# A nanobody against an Lrp/AsnC ligand binding domain

The target is an Lrp/AsnC ligand binding domain-containing protein from Aestuariivita.

Target sequence: MTTCVFIQIRCKPGTTYKVAEDIALREIHSELYSTSGEYDLLMKLYIPEDQDVGKFINDELLGIPGIERSLTTITFKVF

Starting nanobody, numbered sequentially along its chain: EVQLVESGGGLVQAGGSLRLSCVASGINVENVGLAWYRQPPGNERDWVATINRVGTRYADSVKGRFTVSRDNAKNTLYLQMNSLEPEDTATYYCWDWRNPIWGQGTLVTVSS

Modelled complex:
């Protein structure tokens, strides 16, 4: 069983496409979009249910320069 | 339909080596990020290793002993396990981040 997670990412000015490229190279997302508003990118991914989501995100995203902050939304049920 | 089939597990003495295989269908292993997880008896699944276009990453517990690789011609992911320890005993699974379906896994038992 898996957990579907959405991550909104705010990037330093001018870095959004470089950050998106870095994320794309990791190949862990199912979808990745540029967005308007307070955040610059929206990522959808599936994480194994018994894996620590916070640790996973820190391990995979910590090395990407240009990320100022992120907001993780963990989902529980699909309707 | 995406399928990942693990094989190569078995019984091995401590200090020994094994190579696990994960044969993929419905995806191309060179175009997706892939990982190995393991589930020790009676425990949760633990991340072991990841391979993607950035490179490879390993859990601290296996660094220097395990190597993940892929053979694009055979559409297969490998995990080379050296210097095996009893703590490495687990069912090993390969994982596709875009198509999150667990296979049957392959059991590795390391005896002391």
């Amino acid at each position: 069983m898996t957990t579907c997670v959405f991550i909104q990412i705010r990037c330093k000015p001018g870095t959004t496409y470089k950050v998106a490229e870095d994320i794309a190279l990791r190949e862990i997302h199912s979808e990745l979009y540029s967005t308007s508003g307070e955040y610059d990118l929206l990522m959808k991914l599936y994480i194994p249910e018994d894996q620590d989501v916070g640790k996973f995100i820190n391990d995979e995203l910590l090395g990407i320069p240009g990320i100022e902050r992120s907001l993780t939304t963990i989902t529980f049920k699909v309707f | 339909e995406v399928q990942l089939v693990e094989s190569g597990g078995g019984l091995v003495q401590a200090g020994g080596s094994l190579r696990l295989s994960c044969v993929a269908s419905g995806i191309n292993v060179e175009n997706v990020g892939l990982a190995w997880y393991r589930q020790p008896p009676g425990n949760e699944r633990d991340w072991v290793a990841t391979i993607n276009r950035v490179g490879t990453r390993y859990a601290d517990s296996v660094k220097g002993r395990f190597t993940v690789s892929r053979d694009n011609a055979k559409n297969t992911l490998y995990l080379q396990m050296n210097s095996l320890e009893p703590e490495d005993t687990a069912t090993y699974y390969c994982w596709d981040w875009r198509n999150p379906i667990w296979g049957q896994g392959t059991l590795v038992t390391v005896s002391s």

Every structure and binding effect described here is computed, not measured.

## CDR3 beside target T2 and Y46

Trial 1 makes P100F, and the binder's predicted affinity is essentially preserved. In CDR3, P100 rests against target T2 and Y46, whereas phenylalanine keeps only Y46. Binder W97 gains contact with target P48, while binder G33 and R98 each lose a hydrogen bond, to target E27 and H29 respectively. These changes may offset each other. The starting design remains the current lead.

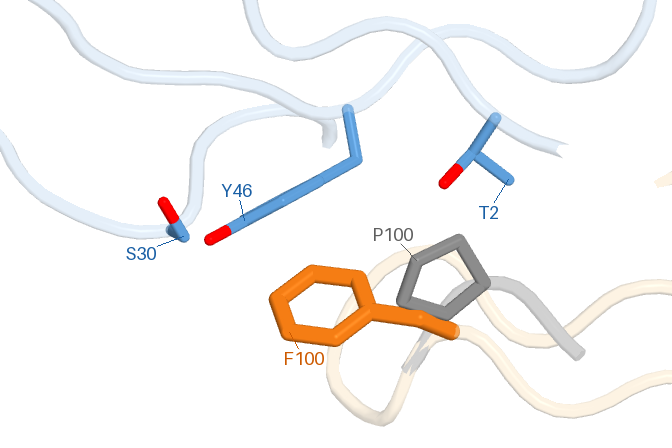
P100F beside target T2, S30 and Y46, with the old side chain in gray, the new one in orange and the target's residues in blue. Here and below, any dashes link polar atoms that lie close in one sampled model; some don't hold up in repeat predictions, and the text doesn't count them.

Given E30D+W95F in trial 2, binding is expected to improve. Binder position 30, in CDR1, stays acidic and only grazes target E27. In CDR3, the smaller ring of F95 still covers target T2 and P48. The same hydrogen bonds disappear as in trial 1, so the contacts do not explain the gain, and neither substitution can take the credit alone. Both enter the current lead.

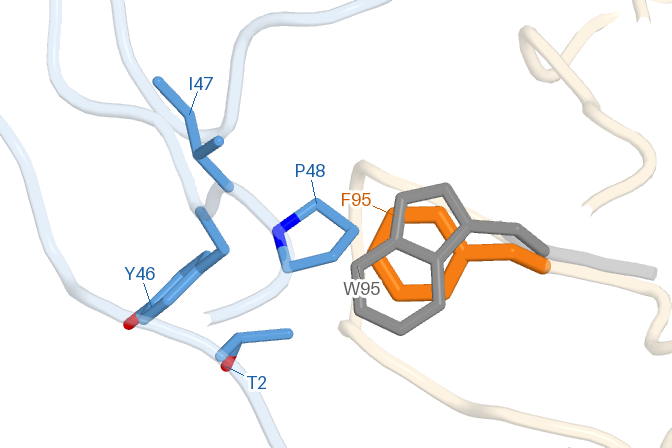
W95F with target T2, Y46, I47 and P48.

In trial 3, N31S+P100T appears to compromise predicted binding. Binder position 31 hardly reaches target E27 with either side chain. T100 keeps the contact with target Y46 but loses T2. Phenylalanine lost T2 too with no net penalty, so that loss is an incomplete explanation, and N31S may contribute.

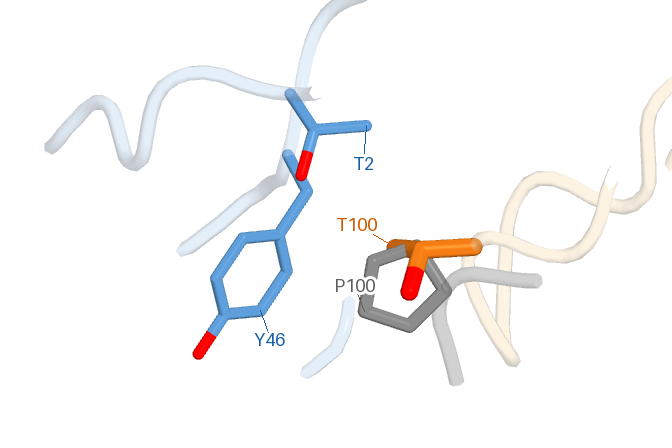
P100T with target T2 and Y46.

## The base of CDR2 and the CDR3 contact patch

Predicted binding for the T50P variant, trial 4, is weaker than for the current lead. T50, at the start of CDR2, only brushes target E60, yet the variant has no reliable bound pose. Proline removes a backbone NH and restricts the chain's shape, so it may disturb the strand that supports the loop.

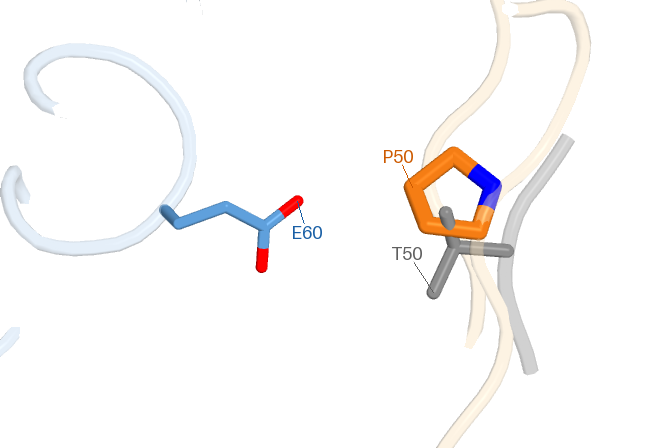
T50P near target E60.

In trial 5, W97E+P100K is predicted to weaken binding greatly. Binder W97 lies against target I28 and F56, and P100 against target T2 and Y46. The variant cannot be placed with confidence, so its contacts are unknown. Putting charges against these largely nonpolar surfaces is plausibly costly, because charged groups must shed water to be buried.

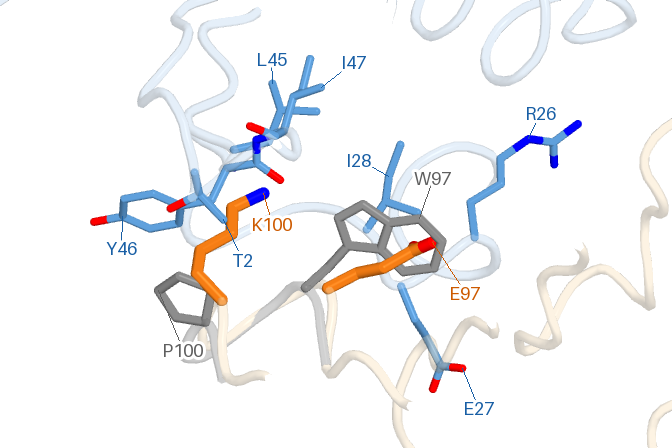
W97E+P100K laid onto the earlier design's pose, with target residues including T2, E27, I28 and Y46.

Introduced alone into the current lead in trial 6, P100L sharply loosens modelled binding. Proline's fit against target T2 and Y46 gives way to an uncertain pose, so hydrophobicity alone seems insufficient. Proline is not indispensable, since phenylalanine was tolerated. That trial had binder E30 and W95, however, so both side-chain shape and sequence context may matter.

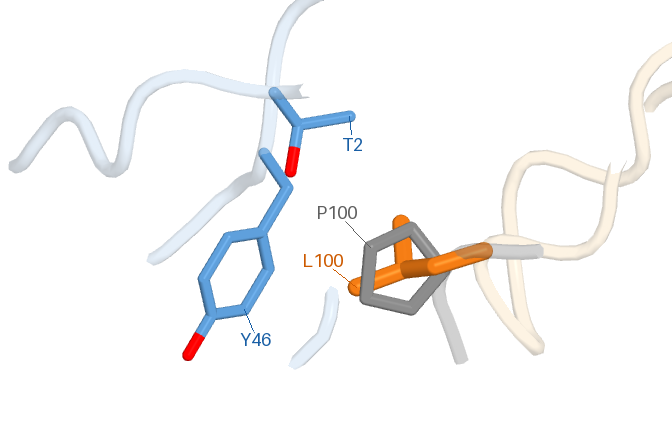
P100L with target T2 and Y46.

Where W97I is made, in trial 7, predicted affinity drops. Tryptophan offers target I28 and F56 a broad, flat ring, and with isoleucine no dependable pose emerges. A compact, branched side chain probably cannot cover the same surface, even though it is nonpolar.

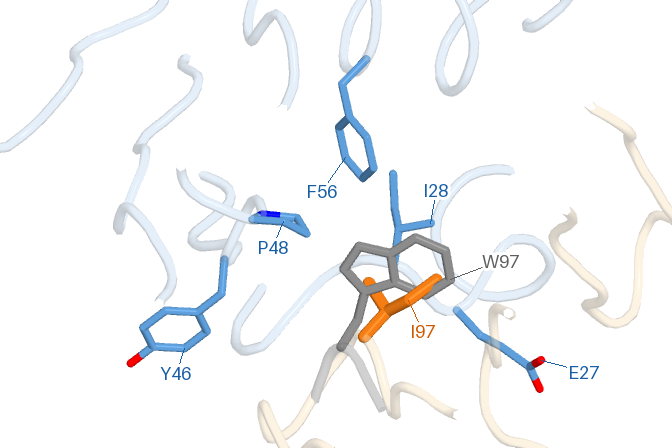
W97I among target E27, I28, Y46, P48 and F56.

Given D30R+P100L in trial 8, expected binding is greatly diminished. The pair reverses a charge on the fringe of target E27 and removes the proline beside target T2 and Y46, leaving the pose unresolved. P100L alone already carries a large penalty, so this says little about D30R.

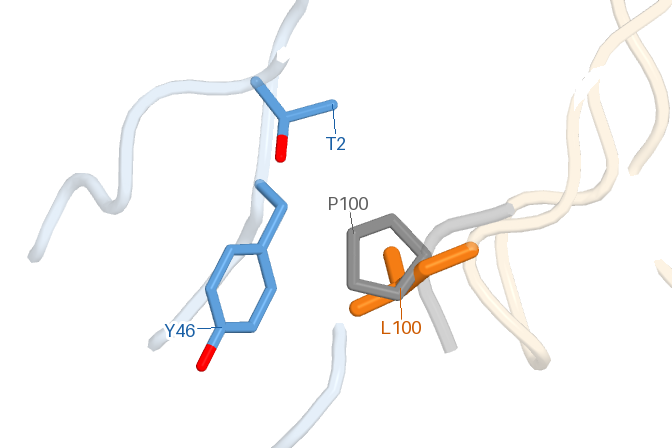
P100L, from the D30R+P100L variant, with target T2 and Y46.

## The loops around target L25 to I28

In trial 9, V32A+N52Y appears to impair computed binding. Binder V32 makes only marginal contact with target E27. N52, in CDR2, sits against target R26 and E27 and hydrogen-bonds to the R26 backbone. The variant has no trustworthy pose. Tyrosine may be too large for this close polar contact, though trimming V32 could also unsettle CDR1.

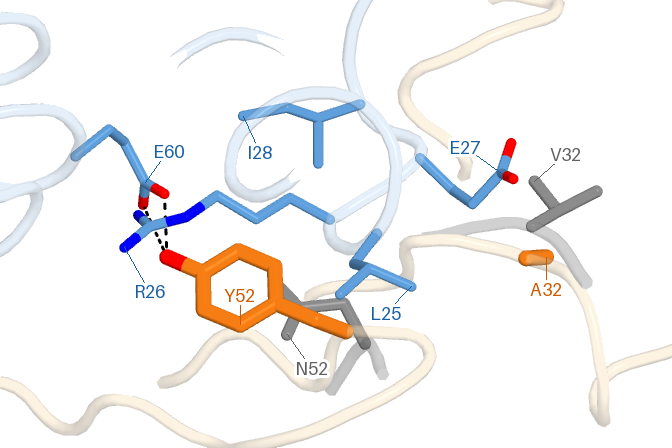
V32A+N52Y with target L25, R26, E27, I28 and E60.

Modelled binding strength for R53V, trial 10, is lower than for the current lead. Binder R53 lies along target L25 and E27, forms a salt bridge with E27, and hydrogen-bonds to the backbone of target A24. Its own backbone bonds to L25 and E27. The valine variant's placement is uncertain, but a short, neutral side chain cannot supply the salt bridge, a likely reason for the loss.

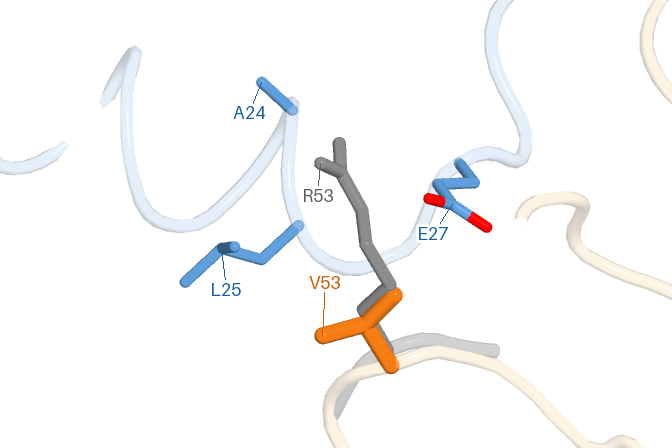
R53V with target A24, L25 and E27.

In trial 11, V54W weakens predicted binding. Both side chains at this CDR2 position touch target L25 and R26, and W54 even adds a hydrogen bond between its backbone and that of L25. The contacts do not account for the decline.

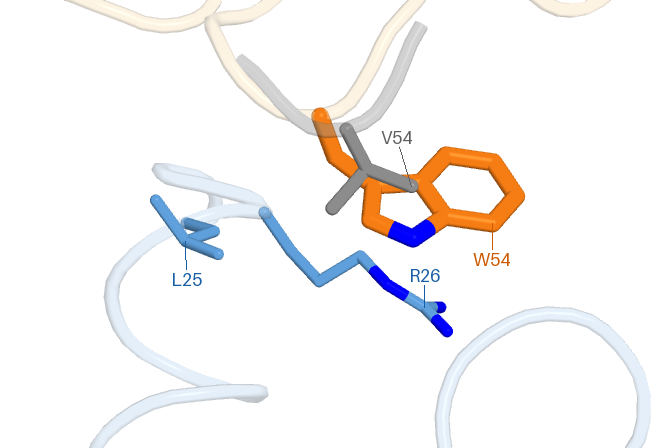
V54W with target L25 and R26.

Built into the current lead in trial 12, G33H+R53H is predicted to loosen binding severely. G33, in CDR1, shares a main-chain hydrogen bond with target E27, the residue that binder R53 pairs with by charge. No reliable pose remains. Histidine is shorter than arginine and mostly neutral, so it may lose the salt bridge, while at position 33 it may crowd the backbone contact.

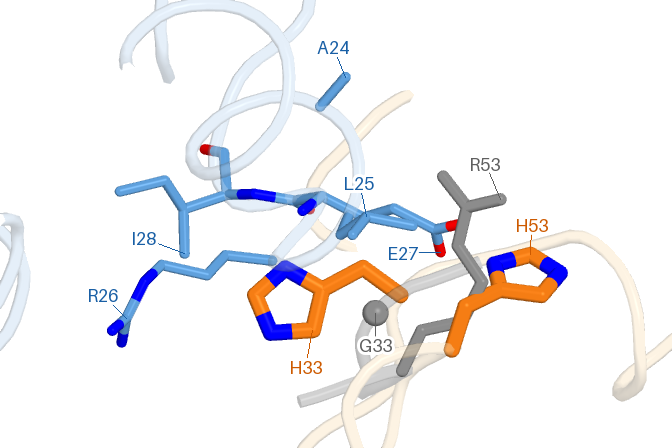
G33H+R53H with target A24 through I28.

Where W97Y is made, in trial 13, predicted affinity climbs. Tyrosine meets target I28 and F56 just as tryptophan does. Set beside W97I, this suggests that the patch favors an aromatic ring, although the unchanged contacts do not show why tyrosine does better. Y97 joins the current lead.

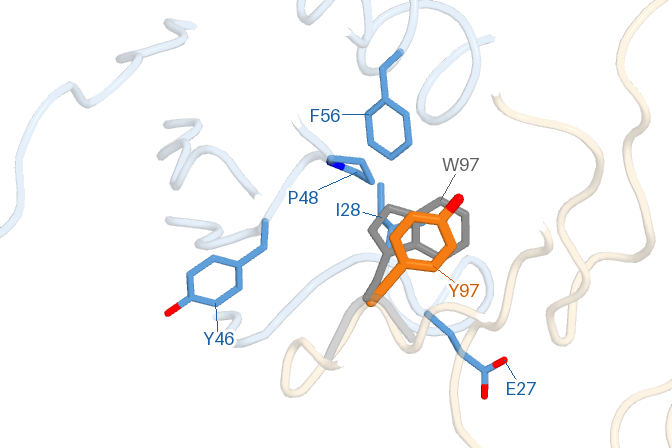
W97Y among target E27, I28, Y46, P48 and F56.

Given N52S+R98N in trial 14, binding is expected to diminish. S52 keeps asparagine's contacts and adds a hydrogen bond to the backbone of target L25. In CDR3, the backbone bond from R98 to target S30 is replaced by bonds from N98 to the backbone of target E27 and H29. Binder W102 also picks up target M1. The added contacts leave the loss unexplained, though removing a positive charge near an acidic surface is one possible cause.

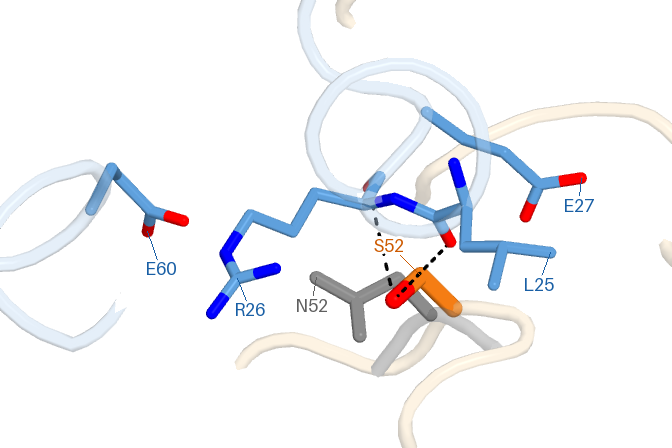
N52S with target L25, R26, E27 and E60.

In trial 15, D30H+G33D appears to compromise predicted binding badly. Binder D30 is peripheral to target E27, whereas G33 bonds to its backbone. The variant's pose is uncertain. Aspartate at position 33 would bring both bulk and negative charge close to that glutamate, a plausible problem, although D30H is not tested separately.

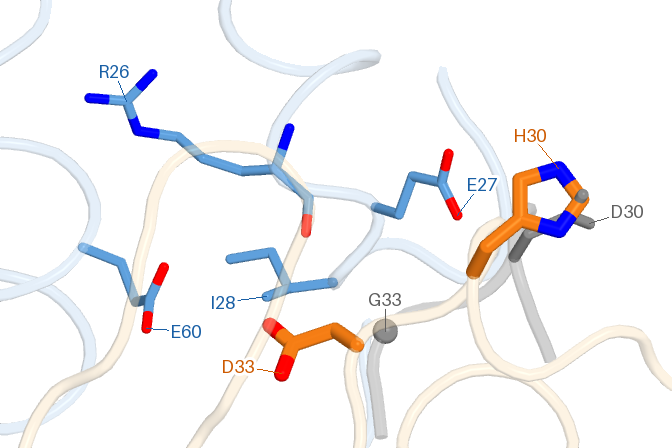
D30H+G33D with target R26, E27, I28 and E60.

Predicted binding for the R53K variant, trial 16, is stronger than for the current lead. Lysine retains the salt bridge with target E27, along with the packing and backbone hydrogen bonds to target L25 and E27. It gives up the bond to target A24, which therefore seems dispensable. The variants at this position are consistent with a need for a long, positive side chain, but the contacts do not explain lysine's advantage. K53 is carried forward.

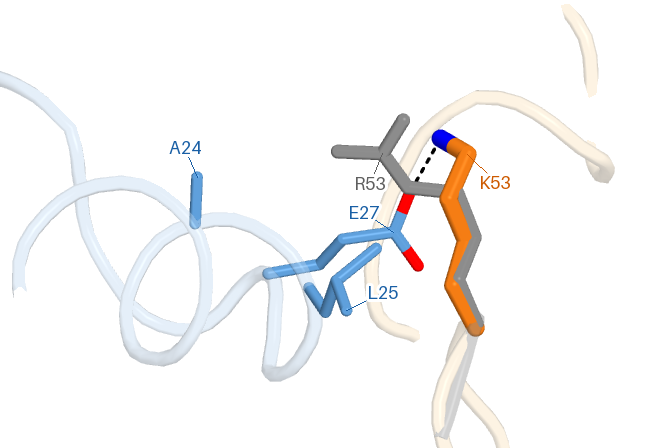
R53K with target A24, L25 and E27.

## CDR3 and its neighbors, from target T2 to E60

In trial 17, F95W+P100G improves predicted binding. Where F95 touches target T2 and P48, the restored tryptophan also reaches Y46 and I47. G100 trades proline's packing for a backbone hydrogen bond to target T2. The starting W95 lacked that wider reach, so removing proline may let the ring settle further in, though the substitutions are only tested together.

The rest of the interface adjusts too. New hydrogen bonds link binder R45 to target Q51, binder V54 to target L25, and binder Y97 to target E60. Those from binder G33 to target E27 and binder Y37 to target Q51 are lost, as is a close approach of like charges between binder E44 and target D50. This variant becomes the current lead.

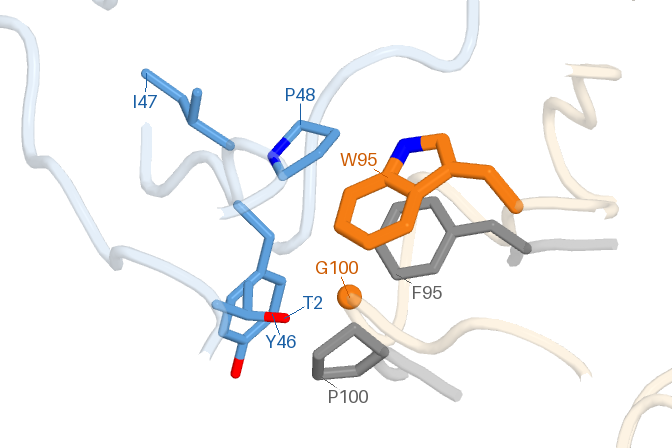
F95W+P100G with target T2, Y46, I47 and P48.

Engineered into the current lead in trial 18, G33L+Y97D greatly loosens modelled binding. Binder G33 now only skims target E27, while Y97 lies against target I28, F56 and E60 and hydrogen-bonds to E60. The variant cannot be positioned reliably. Aspartate removes the ring and may be repelled by nearby glutamates, and leucine may crowd CDR1.

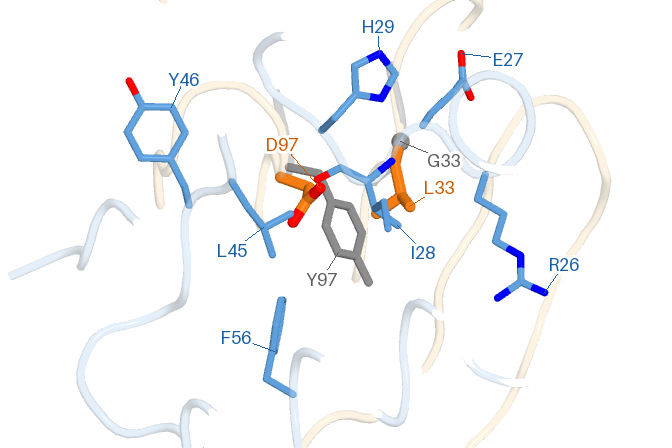
G33L+Y97D laid onto the earlier design's pose, with target residues including E27, I28, Y46 and F56.

Where N52S+Y97N is made, in trial 19, predicted affinity falls. S52 still touches target R26 and E27 but loses the bond to the R26 backbone. N97 bonds to the backbone of target E27 in place of tyrosine's contacts with I28, F56 and E60, and binder V32 gains a backbone bond to E27. These polar contacts probably fail to repay what the pair removes, and the current lead stands.

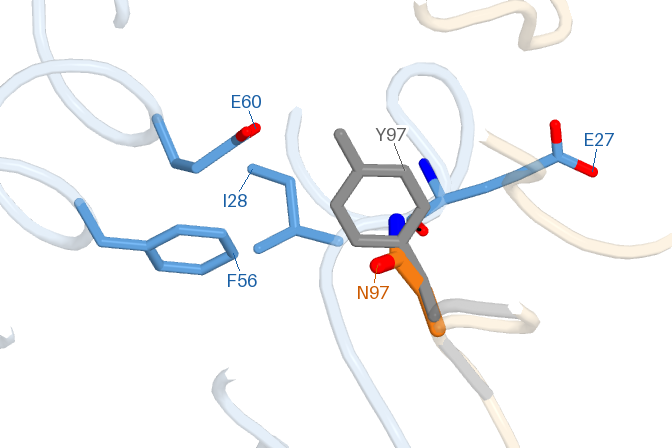
Y97N with target E27, I28, F56 and E60.

## The whole interface

The best design is the one from trial 17, predicted to bind far better than the start and modelled with a confident interface. It carries E30D+R53K+W97Y+P100G, with position 95 back at tryptophan.

Final sequence: EVQLVESGGGLVQAGGSLRLSCVASGINVDNVGLAWYRQPPGNERDWVATINKVGTRYADSVKGRFTVSRDNAKNTLYLQMNSLEPEDTATYYCWDYRNGIWGQGTLVTVSS

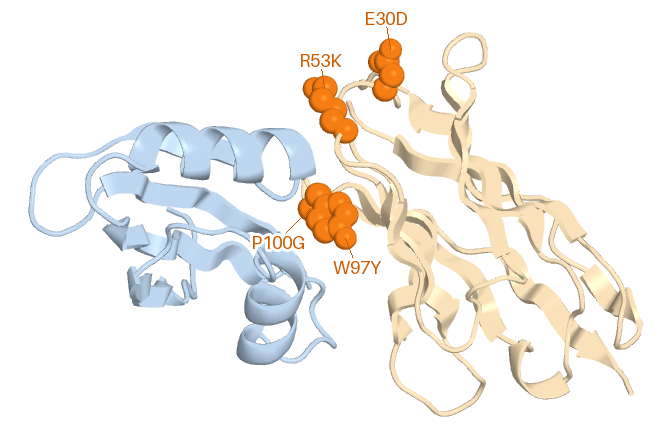
The final complex, with the target in pale blue, the binder in pale orange and the side chains that differ from the start as orange spheres.

The predictions favor a binder that meets target L25 to E27 with backbone hydrogen bonds and a positive charge. In CDR2, that means a long basic side chain at position 53, preferably lysine, flanked by N52 and by valine rather than tryptophan at 54. Binder R57 adds a salt bridge to target E60, and framework residues Y37, R45 and W102 hold the target loop from P48 to Q51, though none of these is varied.

In CDR3, the predictions favor aromatic rings: tyrosine at 97 over target I28 and F56, within reach of E60, and tryptophan at 95, paired with glycine at 100, against target T2 and Y46 to P48. They disfavor proline at binder position 50, valine at 53, isoleucine at 97 and, at least alongside F95, leucine at 100. Replacing binder G33, N52 or R98, or putting a small polar or acidic residue at 97, also looks unfavorable, although that evidence comes only from paired substitutions.